# Fitting a nanobody to a putative phosphoserine phosphatase

A protein surface that mixes leucines and alanines with charged side chains and exposed loop backbone poses a chemical problem. A binder has to cover the nonpolar parts without depriving the polar ones of hydrogen bonds. The target here, a putative phosphoserine phosphatase 2 from Acidobacteriota, offers such a mixture across its helices and loops.

Target sequence, possibly a single domain: MTPLFLLRHGPTSASASGAPLGRLDLSVNADGQAAWPSVKAYLQQLGIQRVLTSELQRARVHALDLGLPCLVLKDLGEQAFGEWEGLPWDQVPGAETYFQNPVLGTPPGGESFARCASRALLAVQGALDGEQSTLVLAHGGPLRAILAHFLGLGLERALDLAWQPFGLTKLEVFGPNRAVLRYHNLPLA

Starting nanobody: DVQLVESGGGLVQAGGSLGLSCAASGTIDYYSIMGWYRQAPGKQREMVATSETGASPAYADSAKGRFTISRDNAKNTVYLQMNSLKPEDTAVYYCNYNVYDRNGPLKSYWGQGTQVTVSS

A model of the two together, with the target as the first chain:
């Protein structure tokens, strides 16, 4: 079995409000930057051989700082929320309707969670080699989709997975869609 | 469960046009993302165009303005019209079909691929 680690990026200025960021390229906030040295030290003890990350700086900057072979994958970017990006949910027109079917609901100028999941899984499947211990440092949407894929969960159940900033999940992969879940959302900070 | 048959590839001169089609067997019930991907020798597979239920088509930057994806639901078929073809469009083109039936896992299906060759 091959280890696969899934890490959600650190907190941003929007983390307290929960506003959908999508493709907005915010950096990790001051608290997250202060926590990163201890998070990095923990990750360095895990025998990780390479890193997959997104192009968005809140994931990419720390992924590159690990100093391991690193592949930046555009399709690991967070679900695009389009015109809703940066707005608190109580200011989003149609938020109540969206949450009635969040898997298929499509923000104007954005994408559905199903679309996000499809592209994230294709990107990861194309990049994993089945041999190297790999860290995916990315965003809540893509990481939930990846975890659900390896556990055989549907996309509605993927959205039920709690995941905090710097929350670490460990899988041991033994097939293209099968893994043992060792732990989920271990707080590293 | 779903079988995909691509057709329409071939050899064409630069500046020419080709139409690709992908016929899907089985039922297209609830939600799907159908699309075209391509892979040139020595390169990674890349998205060309996708058609998502209830959404506008999405295109790679290299395809915008030249390629058009469309569906014929009566025939269970997705099409890629490729105009103003360039030698760099030479690749094997794959049809991809992603199906979500509400409570199950997302399922992904691939065609066998069709060769497109654009001569200079």
């Amino acid at each position: 079995m091959t280890p696969l680690f899934l890490l959600r990026h650190g907190p941003t200025s929007a983390s307290a409000s929960g506003a959908p960021l999508g493709r907005l390229d915010l950096s990790v906030n001051a608290d997250g930057q202060a926590a990163w040295p201890s998070v990095k030290a923990y990750l360095q003890q895990l025998g990780i051989q390479r890193v997959l990350t997104s192009e968005l700086q809140r994931a990419r900057v720390h992924a590159l700082d690990l100093g391991l072979p690193c592949l930046v994958l555009k399709d690991l970017g967070e679900q695009a929320f389009g015109e809703w990006e940066g707005l608190p949910w109580d200011q989003v027109p149609g938020a109540e309707t969206y949450f009635q079917n969040p898997v298929l609901g499509t923000p104007p100028g954005g994408e559905s969670f199903a679309r996000c999941a499809s592209r994230a899984l294709l990107a990861v499947q194309g990049a994993l080699d089945g041999e190297q211990s790999t860290l995916v440092l990315a965003h809540g949407g893509p990481l939930r989709a990846i975890l659900a894929h390896f556990l055989g969960l549907g996309l509605e159940r993927a959205l039920d997975l709690a995941w905090q900033p710097f929350g670490l999940t460990k899988l041991e992969v033994f097939g293209p869609n099968r893994a043992v879940l060792r732990y989920h959302n271990l707080p590293l900070a | 469960d779903v079988q995909l048959v691509e057709s329409g590839g071939g050899l064409v001169q630069a500046g020419g046009s080709l139409g690709l089609s992908c016929a899907a067997s089985g039922t297209i019930d609830y939600y799907s993302i159908m699309g075209w991907y391509r892979q040139a020798p020595g390169k990674q597979r890349e998205m060309v165009a996708t058609s998502e239920t209830g959404a506008s088509p999405a295109y790679a930057d290299s395809a915008k303005g030249r390629f058009t994806i469309s569906r014929d639901n009566a025939k269970n078929t997705v099409y890629l019209q490729m105009n103003s073809l360039k030698p760099e469009d030479t690749a094997v083109y794959y049809c991809n079909y992603n199906v979500y039936d509400r409570n199950g896992p997302l399922k992904s299906y691939w065609g066998q691929g069709t060769q497109v060759t654009v001569s200079s």

All structures and outcomes here are computer predictions, not measurements of binding. Residues are numbered sequentially along each chain, rather than by an antibody scheme. Each design is made from the working design, the best so far, and compared with it. The starting nanobody fills that role first, although it has no reliably predicted position on the target.

## Design 1: G104Y

Problem: What happens when G104Y puts an aromatic ring into the binder's CDR3 loop?

Solution: Computed binding goes down. Tyrosine adds surface and restricts a backbone that glycine leaves flexible, but neither version docks convincingly, so contacts cannot explain the loss. The edit is dropped.

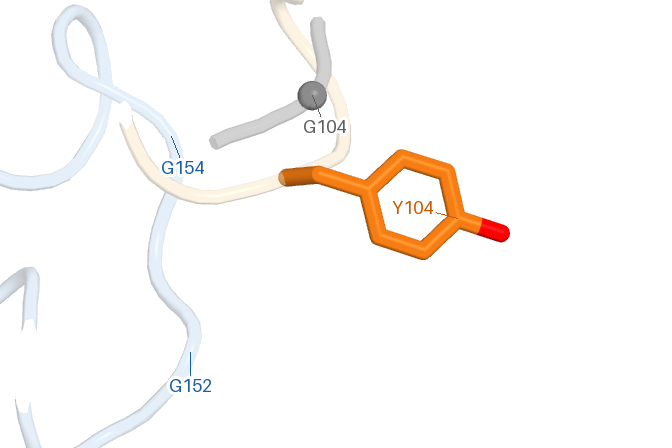
G104Y near target G152 and G154, with the old side chain in gray, the new one in orange and target residues in blue. Only one of the repeated predictions is pictured each time, with dashes for its possible hydrogen bonds; the description keeps to bonds found in a majority of the models.

## Design 2: N98T, Y100F, N103L

Problem: How does a less polar CDR3, carrying N98T, Y100F and N103L, compare?

Solution: Computed binding stays about level. Trading away amides and a phenolic hydroxyl leaves the binder's placement as uncertain as before, so this added nonpolar character seems insufficient to settle it. The starting nanobody remains the working design.

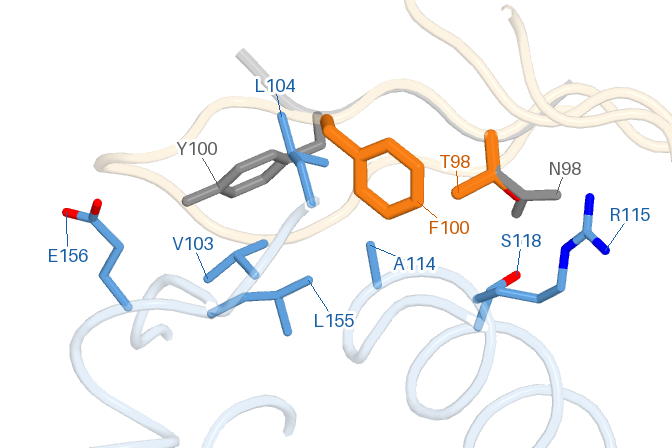
Y100F and N98T with target residues including A114, R115, S118, L155 and E156.

## Design 3: Y100A, N103K, P105N

Problem: What do Y100A, N103K and P105N, all in CDR3, do together?

Solution: The modelled interface deteriorates. The loop loses an aromatic ring and a rigid proline while gaining a positive charge. With no trustworthy complex before or after, the cause is unclear, and none of the edits is kept.

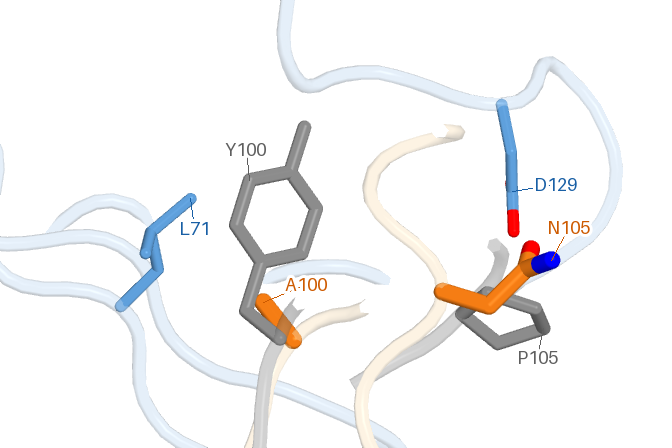
Y100A and P105N with target L71 and D129, the old binder laid onto the new pose.

## Design 4: N98A

Problem: N98A trims a CDR3 amide to a methyl group. What follows?

Solution: The modelled interface improves, and the binder now takes a definite position. Its A98 only grazes S118 on a target helix. So light a contact suggests that the benefit lies in removing an awkward polar group and letting the surfaces approach. Threonine, tried here alongside other edits, is larger than alanine and still polar. N98A enters the working design.

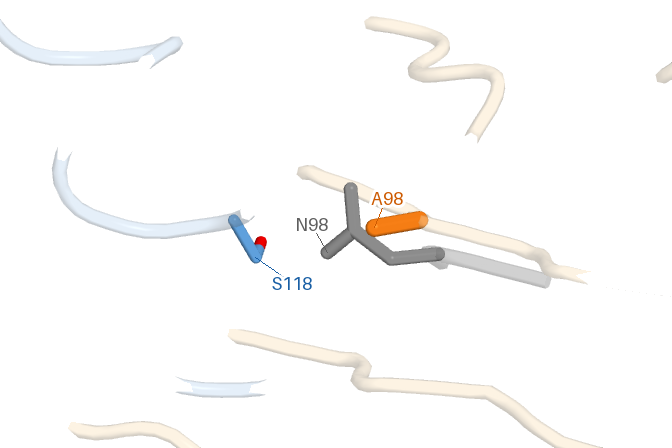
N98A beside target S118.

## Design 5: P105K

Problem: What is the effect of P105K, which exchanges a CDR3 proline for a long, charged side chain?

Solution: Computed binding goes down sharply. Binder P105 rests against G152 in a target loop, whereas the lysine version has no dependable placement. Proline may be holding this particular CDR3 sequence in a suitable shape. The working design is unchanged.

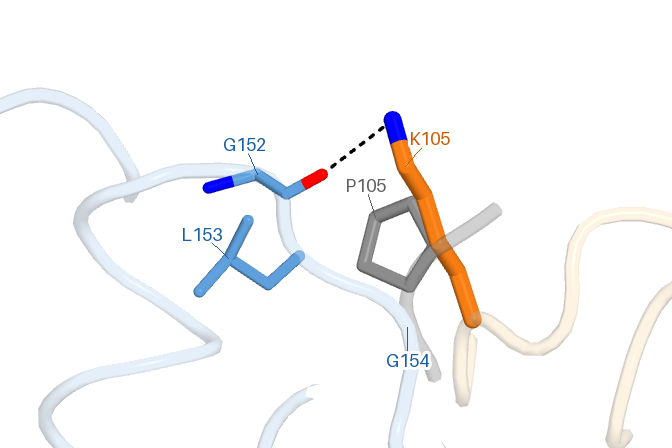
P105K near target G152, L153 and G154.

## Design 6: T50Q, A58V, Y100W

Problem: How does the binder fare with larger side chains from T50Q and A58V in CDR2 and Y100W in CDR3?

Solution: The modelled interface deteriorates badly. Beforehand, binder T50 hydrogen-bonds to target R115, and binder A58 brushes the same arginine. Binder Y100 lies against target L155 and E156, hydrogen-bonding to the glutamate. Afterwards the docking is unreliable. Crowding is plausible, but no single edit can be blamed, and all are discarded.

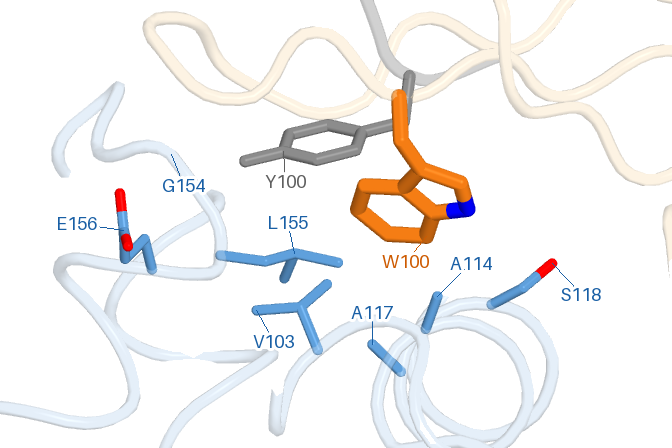
Y100W among target residues including A114, S118, L155 and E156.

## Design 7: S32N, Y100F, P105K

Problem: What results from combining S32N in CDR1 with Y100F and P105K in CDR3?

Solution: Computed binding goes up, and the binder repositions. Without the hydroxyl, binder F100 gives up the hydrogen bond to target E156 and settles against target A117, S118, L121 and L155, a mostly nonpolar patch suited to a plain ring. Binder K105 lies against target N177, while binder position 32 makes no lasting contact in either form.

Elsewhere, binder I33 meets target A114, binder Q44 meets target L73, and binder E46 forms a salt bridge with target K74. Binder N96 leaves target L122, and binder L106 leaves target A117 and S118. P105K is costly alone, so its effect evidently depends on its companions. All three edits are carried forward.

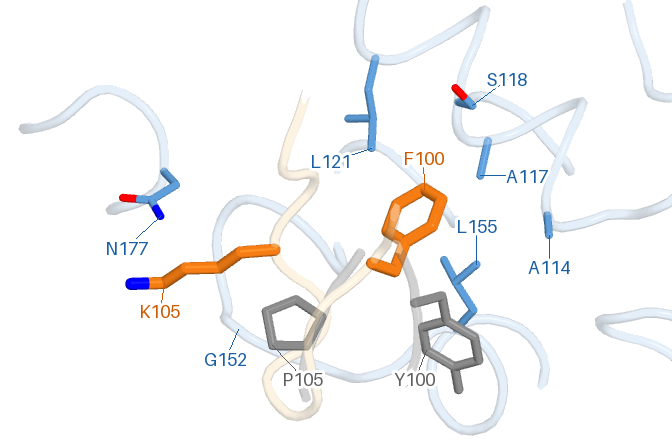
Y100F and P105K with target residues including A117, S118, L121, L155 and N177.

## Design 8: K105R

Problem: K105R keeps the positive charge in CDR3 but changes its shape. How does it do?

Solution: There is a steep fall in computed binding. Binder K105 sits against target N177, but with arginine no credible complex emerges. Charge alone is apparently not enough, and the broad guanidinium group may fit poorly where a slender lysine is accommodated. Lysine stays.

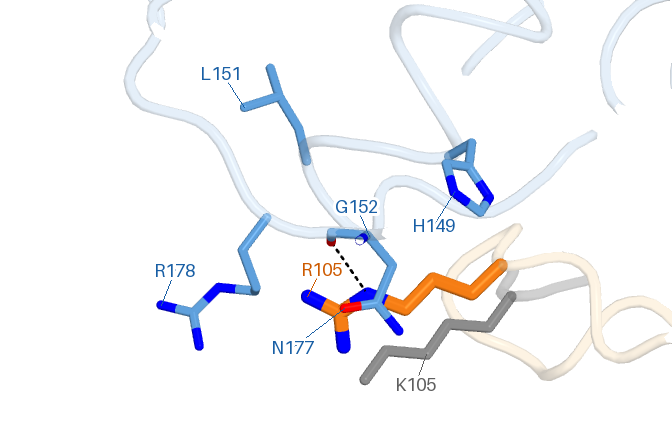
K105R with target residues including G152, N177 and R178.

## Design 9: S56N, L106I, K107S

Problem: What comes of S56N in CDR2 together with L106I and K107S in CDR3?

Solution: The modelled interface deteriorates greatly. In the working design, the backbone of binder S56 hydrogen-bonds to target R115, binder L106 nestles against target L121 and L122, and binder K107 has no regular partner. The edited binder cannot be placed with confidence. Either contact could have been disturbed, and the set is rejected.

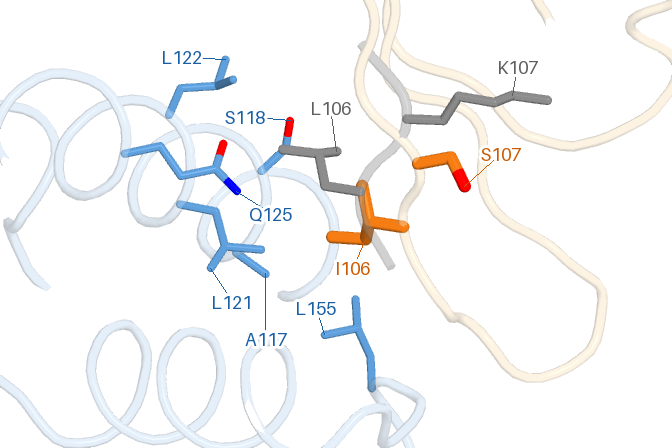
L106I and K107S near target residues including L121, L122 and Q125.

## Design 10: L106I

Problem: What does L106I do on its own?

Solution: Computed binding again goes down a long way, showing that this edit is sufficient for a large loss. The binder's contact with target L121 and L122 gives way to uncertain docking. Isoleucine is about as hydrophobic as leucine but branches nearer the backbone, so the likely difficulty is its shape in this arrangement. The working design retains leucine.

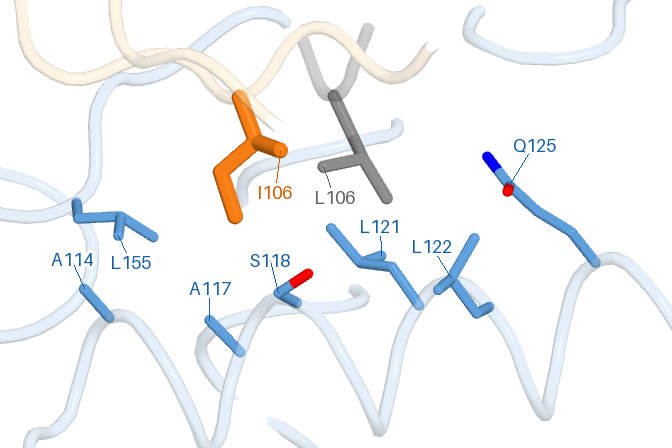
L106I with target residues including A117, L121, L122 and L155.

## Design 11: T50I, G104R, S108V

Problem: How do T50I in CDR2 and G104R and S108V in CDR3 affect the complex?

Solution: A large deterioration of the modelled interface follows. Binder T50 starts out against target R115, binder G104 skims target L153 and G154, and binder S108 lightly meets target L122. No clear docking survives the edits. Each adds bulk, and T50I removes a hydroxyl beside an arginine, but these effects cannot be separated. None is adopted.

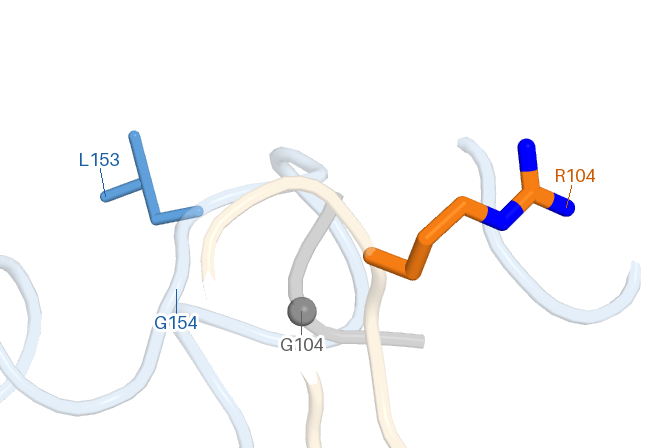
G104R near target L153 and G154.

## Design 12: G104Y

Problem: What does G104Y do now that the binder carries S32N, N98A, Y100F and P105K?

Solution: Computed binding goes down heavily, despite new contacts. In place of glycine's faint touch on target L153 and G154, binder Y104 makes a backbone-to-backbone hydrogen bond with target L155 and leans on target E156.

The binder also moves. Its F100 gains target A114 and its K105 gains target G152, but its M47 loses target R119, and its E52 loses both packing and a salt bridge with target R115. These losses may outweigh the local gains. The edit is set aside.

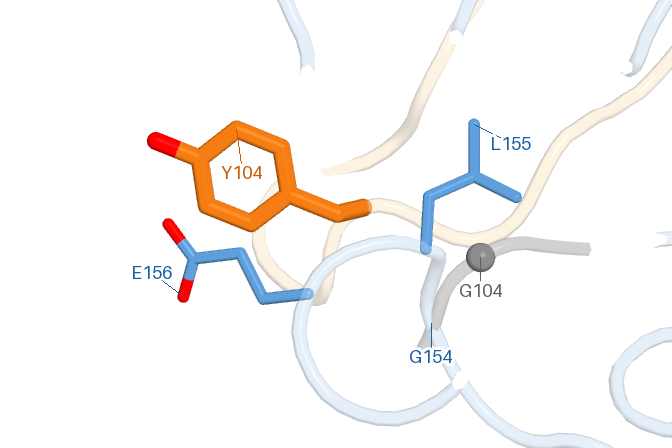
G104Y with target G154, L155 and E156, the old binder laid onto the new pose.

## Design 13: P57T, G104Y, L106I

Problem: What happens when P57T in CDR2 accompanies G104Y and L106I?

Solution: The modelled interface improves, with the binder in an altered position. Binder Y104 now spreads across target V103, L104, L155 and E156, far more surface than glycine reaches, and bonds to the L155 backbone. Binder I106 covers target A117, L121 and L155, where leucine covered L121 and L122. Binder T57 gives up proline's slight contact with target G110 and R115.

In addition, binder N103 pairs its backbone with that of target L155, binder T50 hydrogen-bonds to target R115, and binder F100 meets target A114. Binder Q44, E46 and M47 lose their respective contacts with target L73, K74 and D75.

G104Y and L106I are each very costly alone in the same background. They may fit only together, or removing the proline may allow the rearrangement. The whole set joins the working design.

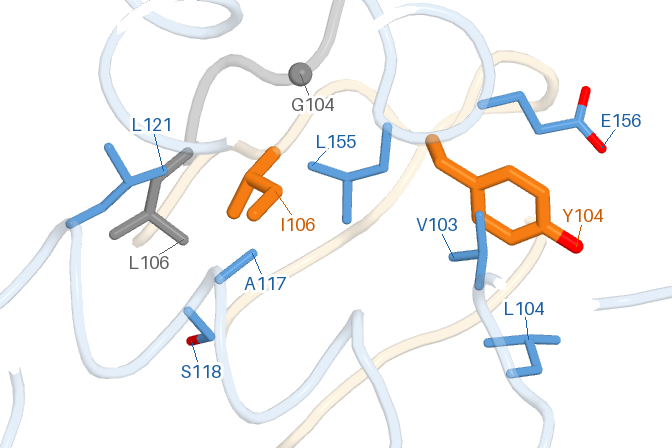
G104Y and L106I with target residues including V103, L104, L121 and L155, the old binder laid onto the new pose.

## Design 14: I33G

Problem: What is the consequence of I33G, which removes a CDR1 side chain?

Solution: Computed binding goes down markedly. Binder I33 lies against target A114 and R115, whose methyl group and aliphatic stem can suit a nonpolar partner. Glycine removes that cover and loosens the backbone, which probably explains why the docking becomes uncertain. Isoleucine is retained.

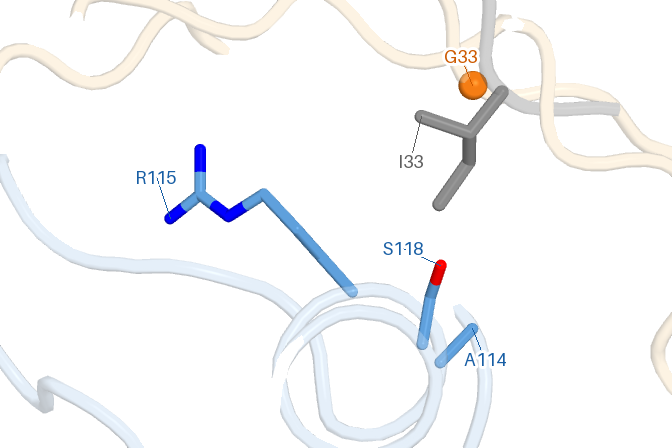
I33G with target A114, R115 and S118.

## Design 15: A55G

Problem: A55G removes a methyl group from CDR2. What is the result?

Solution: Computed binding goes up. Neither residue touches the target consistently, so contacts do not explain the gain, although glycine might ease a turn in the loop. The edit is kept.

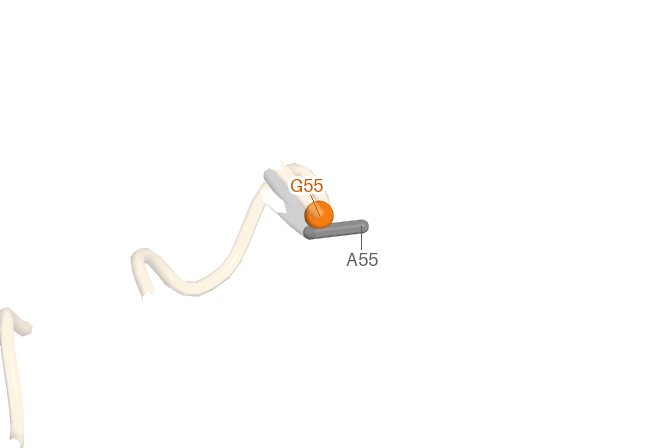
A55G, with no target residue close enough to be drawn.

## The resulting nanobody

Design 15 is the best overall, carrying S32N, A55G, P57T, N98A, Y100F, G104Y, P105K and L106I. Its modelled interface is confidently placed and far better than that of the start.

Final sequence: DVQLVESGGGLVQAGGSLGLSCAASGTIDYYNIMGWYRQAPGKQREMVATSETGGSTAYADSAKGRFTISRDNAKNTVYLQMNSLKPEDTAVYYCNYAVFDRNYKIKSYWGQGTQVTVSS

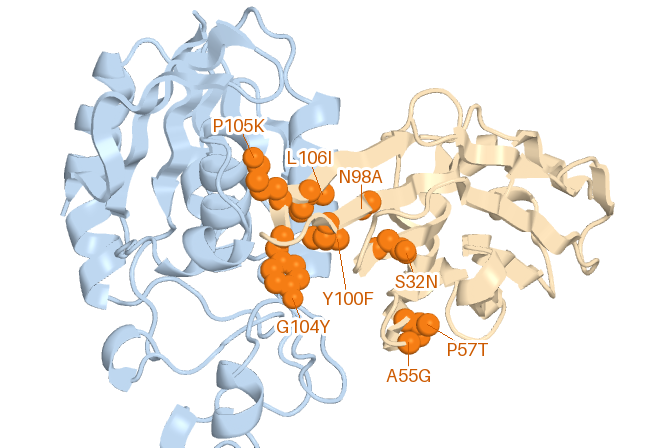
The whole final complex, with the target in pale blue, the binder in pale orange and side chains that differ from the start as orange spheres.

## What this target wants

The predictions favor nonpolar cover for the target's helical face: binder I33 against target A114 and R115, F100 against A114 and L155, and I106 against A117, L121 and L155. The binder's framework residues Y37 and W110 join its N96 around target L122, and a small alanine is favored at binder position 98.

Along the target's loops, they favor an aromatic residue at binder position 104, with the backbones of binder N103 and Y104 hydrogen-bonded to target L155. Binder K105 lies along target G152 and L153, and binder Y31 meets target L104. In CDR2, binder T50 and E52 supply hydrogen bonds to target R115 and S112 respectively, while a compact A58 rests against the arginine.

In the backgrounds tried, the predictions disfavor glycine at binder position 33, arginine at 105, and combinations that enlarge position 50. They also disfavor G104Y, P105K or L106I as lone edits, since each appears in an improved design only alongside other changes.